User: What chemical problem does a site on this M15 family peptidase from Enterobacteriaceae pose for a nanobody?

The target: MSSYSYNHPLFGYVTYETAHTPAIFGDDITFTSGFNTDELSMIHIPQLAGITNFVSTIYFHNKAHNQLLSAFMEIENEGLLHHITNFNSVFNMRLRRPTNGKFSTLPSNHSFGIAIDINQGDGQNGISSAPLAPIFLKYGFGWGNSFTSPDPMHYEVNQFL

The starting nanobody: QVQLQESGGGLVQAGGSLRLSCAASGRTFSILAMAWFRQTPGKEREFVAAIDAGSGETLYADSVKGRLTISRGNAKNTVSLQMNVLKPDDTAVYYCAAKAIKLPGSVYYWGQGTQVTVSS

This is the structural model for those sequences.
Amino acid sequence: MSSYSYNHPLFGYVTYETAHTPAIFGDDITFTSGFNTDELSMIHIPQLAGITNFVSTIYFHNKAHNQLLSAFMEIENEGLLHHITNFNSVFNMRLRRPTNGKFSTLPSNHSFGIAIDINQGDGQNGISSAPLAPIFLKYGFGWGNSFTSPDPMHYEVNQFL
Amino acid sequence: QVQLQESGGGLVQAGGSLRLSCAASGRTFSILAMAWFRQTPGKEREFVAAIDAGSGETLYADSVKGRLTISRGNAKNTVSLQMNVLKPDDTAVYYCAAKAIKLPGSVYYWGQGTQVTVSS
């Protein structure tokens, strides 16, 4: 077991552990202080029905339920739902994937239930989700296309509204 | 709870093909990923292939790339492993696994396994 800490922009000082055992799609973590999974609950996103056969009810951070639902409602009202071709697992307690051959000791923001991935399998790292980004930005999300190592599929809560 | 049931194992000659299937039941909406592992007697389980439950993104062990293919099955909540150009070294019990949400973390569920035997 290795123990780590860092200062999260939304949650402050967080501590966690990993065994560094290979796991499906990244190393699993367990939070030890500064964040509690009681902050997460299930939310139903009606707009996702029919897009994937596993997920229209997801775990997401309690403080972000309304802003997530509002984003999907506006996507629907603007006639933009057809830009969503798949929707990846949202909550997953893991380290960030390596970039440029360098391993990360930082948790993925999917571990806090504040991140979603859209159109991962489009062959362009999710860039086909781009028409949705202005709406997500309006509702307090950041778009991963703006990261130093761009991740166009990825959207995460920057500010609780 | 998630339950997993494998099928499709059997005896095949080297160079042949098999298709394994795994059906999930129970709280299937909690599944994050599904995978195949294999085990020979006296060794630890070896990762073979995985598929993300949402996106369908796949991951393979180096030893099976180009020969084995994981995909979603035709039936709901099913994954398949297409096994081509089989070698005697592929002889093992093949286990289906699912990584699923179980707050405060995740848990792995395992099937009972299906025997694949590749004769020379």

Model: Its sequence mixes greasy, polar and charged residues, so a binder must bury nonpolar surface while finding partners for any polar groups it covers. Every structure and binding outcome here is computed, not measured. Numbering is sequential along each chain.

User: The starting design is our reference, and it has no reliable pose to show contacts. How does predicted binding shift with R27E/G54A, in CDR1 and CDR2?

Model: It hardly shifts. Reversing a charge and adding a methyl group leave the pose unsettled, and the reference stays.

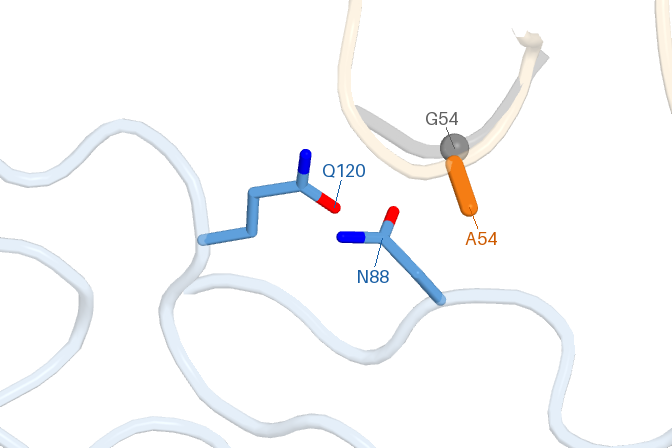
G54A near target Asn88 and Gln120, old binder overlaid on the new pose, with old side chains gray, new ones orange and target residues blue. In every panel, a dashed line is a polar contact in that particular model; the text counts only contacts that most of the models share.

User: Is F29W/I101Y, enlarging CDR1 and CDR3 residues with no known contacts, beneficial?

Model: No, it is predicted to be detrimental. Without a dependable pose, the cause is unclear.

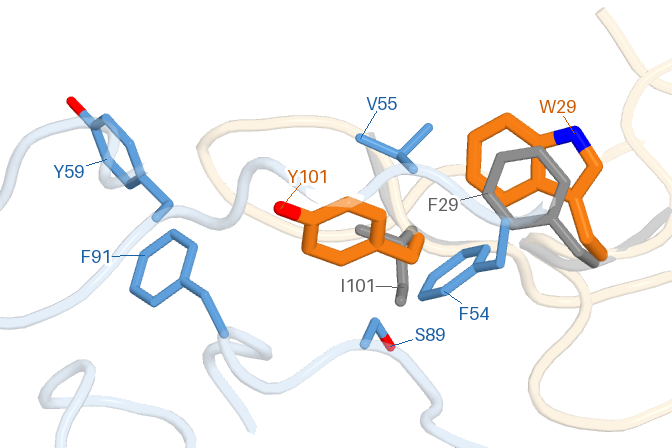
F29W/I101Y near target Phe54, Tyr59 and Phe91, old binder overlaid on the new pose.

User: True or false: D52G/L103Y, at similarly unplaced CDR2 and CDR3 positions, weakens predicted binding.

Model: True. It removes an acid and adds a ring, but no trustworthy contacts show which matters.

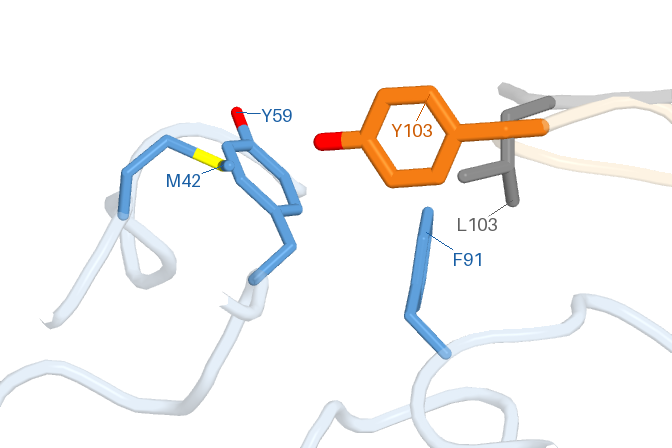
L103Y near target Met42, Tyr59 and Phe91, old binder overlaid on the new pose.

User: How would you classify S55L/L103N, making CDR2 greasier and CDR3 more polar where partners are unknown?

Model: Detrimental in the prediction, with the pose too uncertain to explain why.

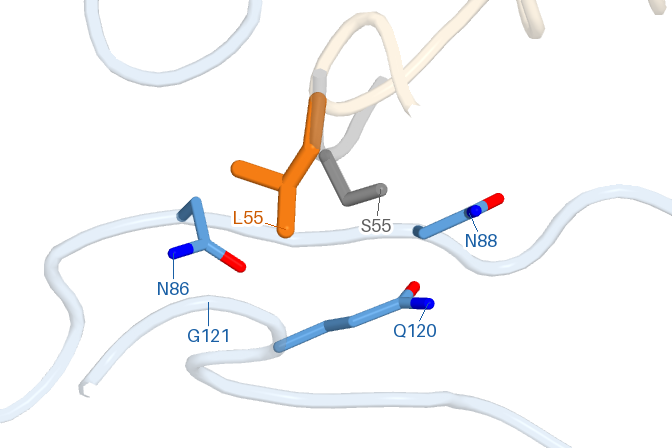
S55L near target Asn86, Asn88 and Gln120.

User: What about F29T/P104A, removing a ring each from CDR1 and CDR3, neither with established contacts?

Model: Predicted binding shifts downward. Losing proline may loosen the loop, though no pose supports that guess.

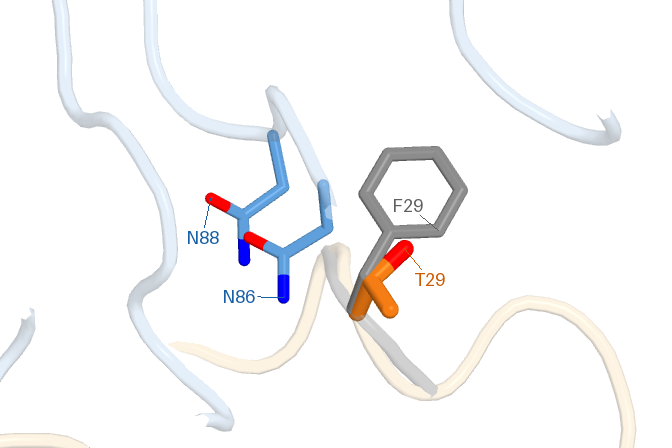
F29T near target Asn86 and Asn88, old binder overlaid on the new pose.

User: Does F29Y/A33L, at two CDR1 positions without known partners, help?

Model: No, it is predicted to be inconsequential. Contacts do emerge, with Tyr29 against target Met42 and Val55 and Leu33 against target Ile24 and Phe25, but the reference stays.

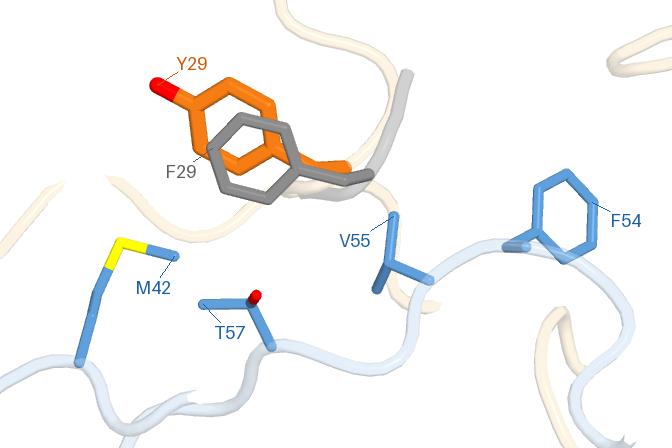
F29Y near target Met42, Phe54 and Val55.

User: True or false: L32I/D52N, at unplaced CDR1 and CDR2 residues, binds less tightly in the model.

Model: False; it is predicted to bind more tightly and becomes the reference. Ile32 rests on target Asn92, and Asn52 on target Phe25. A neutral amide may be easier to bury beside a ring than an acid is, although either mutation could be responsible.

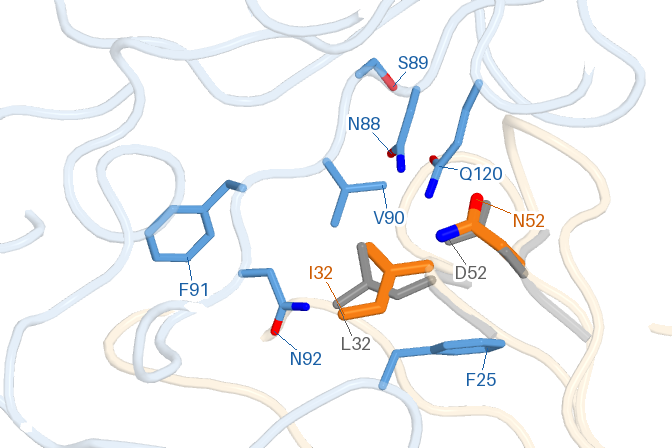
L32I/D52N near target Phe25, Asn88, Asn92 and Gln120.

User: In CDR3, Gly105 grazes target Phe91 and Met93, while Ser106 has no steady partner. How would you classify G105M/S106T?

Model: Enhancing, by prediction, and both carry forward. Met105 only brushes target Met93, but Thr106 meets target Asp28, and binder Lys99 now packs against target Ile24. Threonine's extra methyl may help seat the loop, though its share cannot be separated.

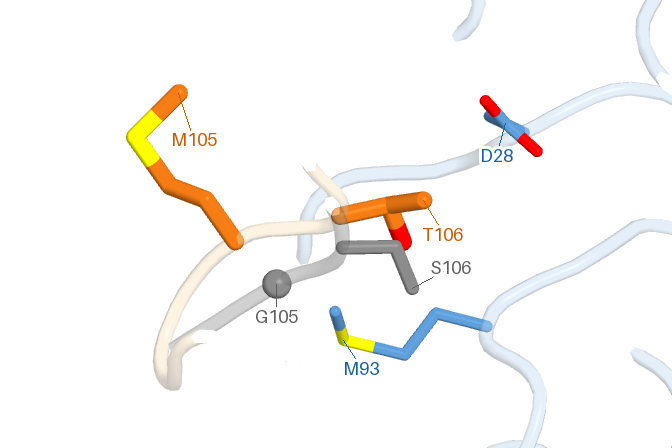
G105M/S106T near target Asp28 and Met93.

User: Binder Phe29 rests on target Met42, and Ser55 contacts target Asn88 and hydrogen-bonds to Gln120. How does binding shift with F29L/S55G?

Model: Upward in the model, making this the reference. Leu29 only skims target Met42, and Gly55 target Asn86. However, binder Asn52 gains a hydrogen bond to target Gln120, and the Gly54 backbone gains one to target Asn86. CDR2 may settle more favorably, despite lost packing on target Phe54 and Phe25.

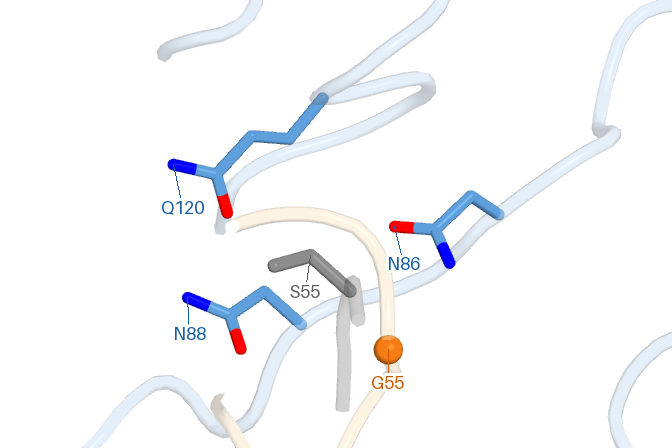
S55G near target Asn86, Asn88 and Gln120.

User: Asn52 touches target Phe25 and hydrogen-bonds to Asn88 and Gln120. Leu103 nestles among target Thr37, Leu40, Tyr59, Phe91 and Met93. Is N52R/L103I beneficial?

Model: No, it is predicted to be strongly detrimental. Arg52 loses both hydrogen bonds and brings positive charge near target Arg97, while Ile103 loses target Leu40 and Met93. Repulsion and poorer shape fit may both contribute.

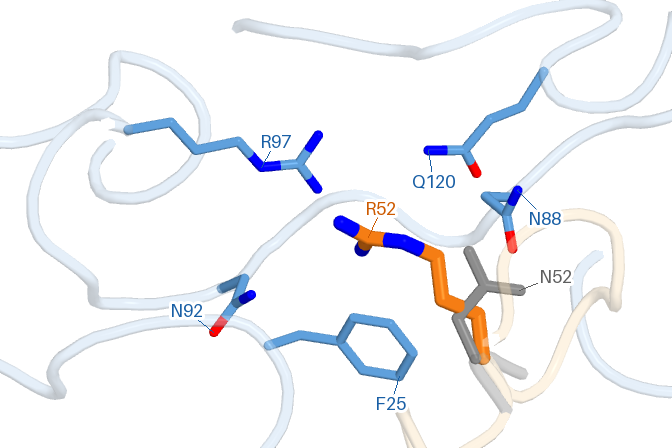
N52R near target Phe25, Asn88, Arg97 and Gln120.

User: CDR2's Thr58 grazes target Phe25. CDR3's Tyr108 lies against target Ile24 and Asp28, hydrogen-bonding to the latter. True or false: T58D/Y108V weakens predicted binding.

Model: True, greatly. Asp58 has no steady partner, and Val108 contacts target Phe25 instead. Binder Thr106 gains a hydrogen bond to target Asp28, but binder Lys99 and Gly54 lose theirs to the target Ile24 backbone and Asn86. Losing tyrosine's ring and hydroxyl plausibly unsettles the neighborhood.

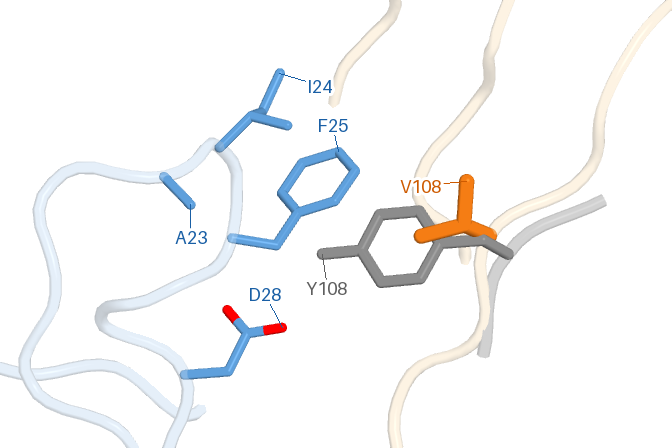
Y108V near target Ile24, Phe25 and Asp28.

User: In CDR2, Gly54 bonds to target Asn86 through its backbone, and Gly56 skims target Asn86, Gln120 and Gly121. How would you classify G54T/G56T?

Model: Strongly detrimental, by prediction. Thr54 hydrogen-bonds to target Asn88 and Thr56 to target Gln120, but the Asn86 bond disappears. Contacts alone explain this poorly; branched side chains may strain a turn that glycine accommodates.

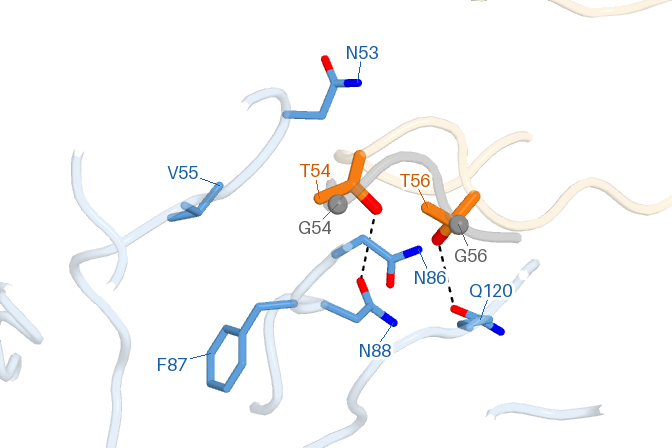
G54T/G56T near target Asn86, Asn88 and Gln120.

User: Binder Ile101 packs against target Tyr59 and Phe91, and Thr106 against target Asp28. How does I101Y/T106S shift binding?

Model: Sharply downward in the model, and no reliable pose remains. Tyrosine may crowd the target's rings, though threonine's methyl is lost too.

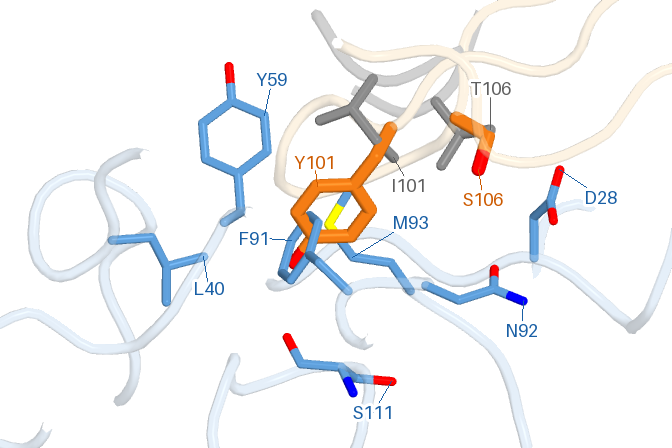
I101Y/T106S near target Asp28, Tyr59 and Phe91, overlaid on the earlier pose.

User: Leu103 fills the target's patch around Phe91, and Tyr108 holds target Ile24 and Asp28. Is L103E/Y108G beneficial?

Model: No, it is predicted to be very detrimental, and the pose becomes uncertain. A charge in that greasy patch and the missing ring are both plausible costs.

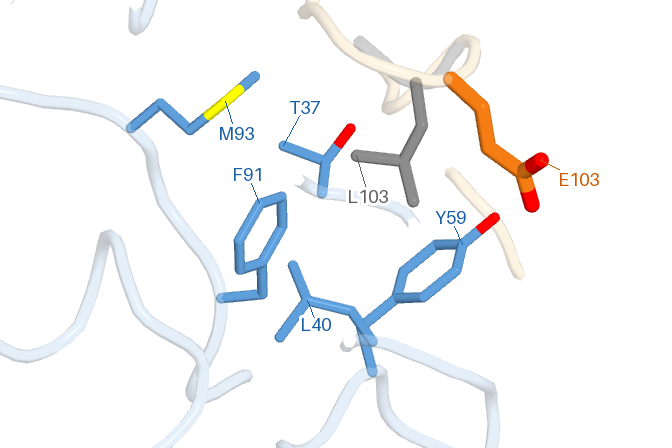
L103E near target Leu40, Tyr59 and Phe91, overlaid on the earlier pose.

User: True or false: L103T/Y108K, replacing the same two residues and their contacts, weakens predicted binding.

Model: True, severely, again without a dependable pose. Threonine is probably too short and polar for the patch, and lysine, although it could pair with target Asp28, offers no flat ring.

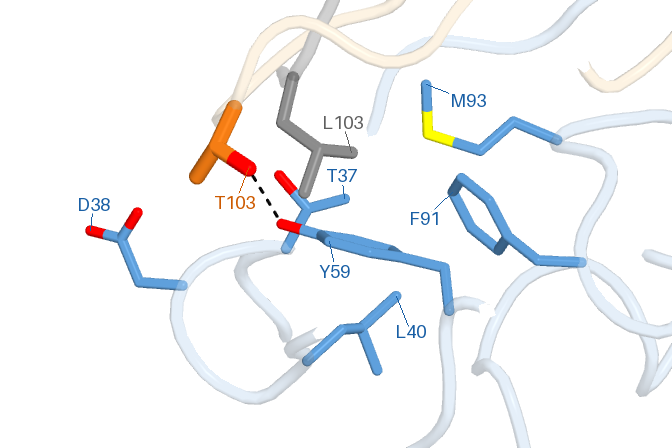
L103T near target Leu40, Tyr59 and Phe91.

User: CDR3's Lys99 packs on target Ile24, hydrogen-bonds to its backbone and to Asn92, and forms a salt bridge with Asp28. Thr106 also touches target Asp28. How would you classify K99R/T106S?

Model: Strongly detrimental in the prediction. Arg99 keeps the polar links but loses the Ile24 packing, Ser106 only brushes target Asp28 and Met93, and binder Tyr108 loses its hydrogen bond to Asp28. Despite new packing elsewhere, this region seems to need exact shape as well as charge.

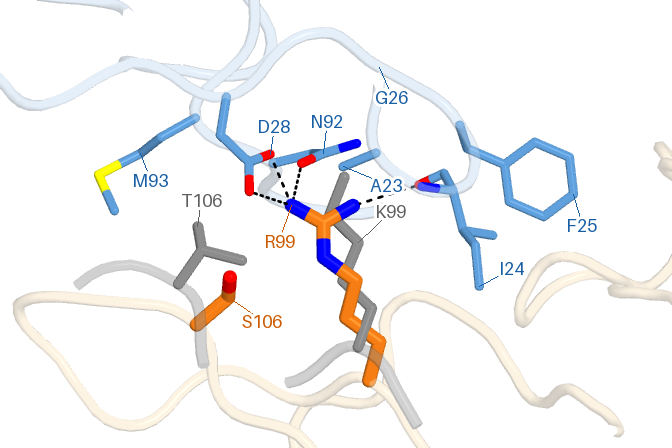
K99R/T106S near target Ile24, Asp28 and Asn92.

User: Which candidate is best overall?

Model: The one carrying F29L/L32I/D52N/S55G/G105M/S106T, with a confident modelled interface and far better predicted binding than the start.

Its sequence: QVQLQESGGGLVQAGGSLRLSCAASGRTLSIIAMAWFRQTPGKEREFVAAINAGGGETLYADSVKGRLTISRGNAKNTVSLQMNVLKPDDTAVYYCAAKAIKLPMTVYYWGQGTQVTVSS

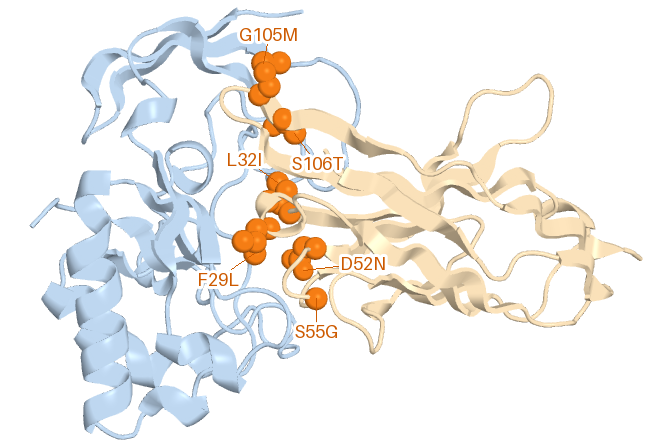
The final complex, target pale blue and binder pale orange, with side chains that differ from the start as orange spheres.

User: What does this target want from a binder?

Model: The predictions favor aliphatic side chains on the target's Tyr59 and Phe91 patch, supplied by binder Ile101 and Leu103. Around target Ile24 and Asp28, they favor binder Lys99, Thr106 and Tyr108, combining a salt bridge, hydrogen bonds and close packing. Binder Ala33, Ala35, Phe37 and Ala50 add nonpolar cover for target Ile24 and Phe25.

In CDR2, they favor neutral Asn52 bonding to target Asn88 and Gln120, glycines at 54 through 56, and Glu57 paired with target Arg97.

They disfavor positive charge at binder position 52, branching at 54 and 56, tyrosine at 101, and replacing Leu103 or Tyr108. Since every candidate pairs two mutations, each single-position preference remains an inference.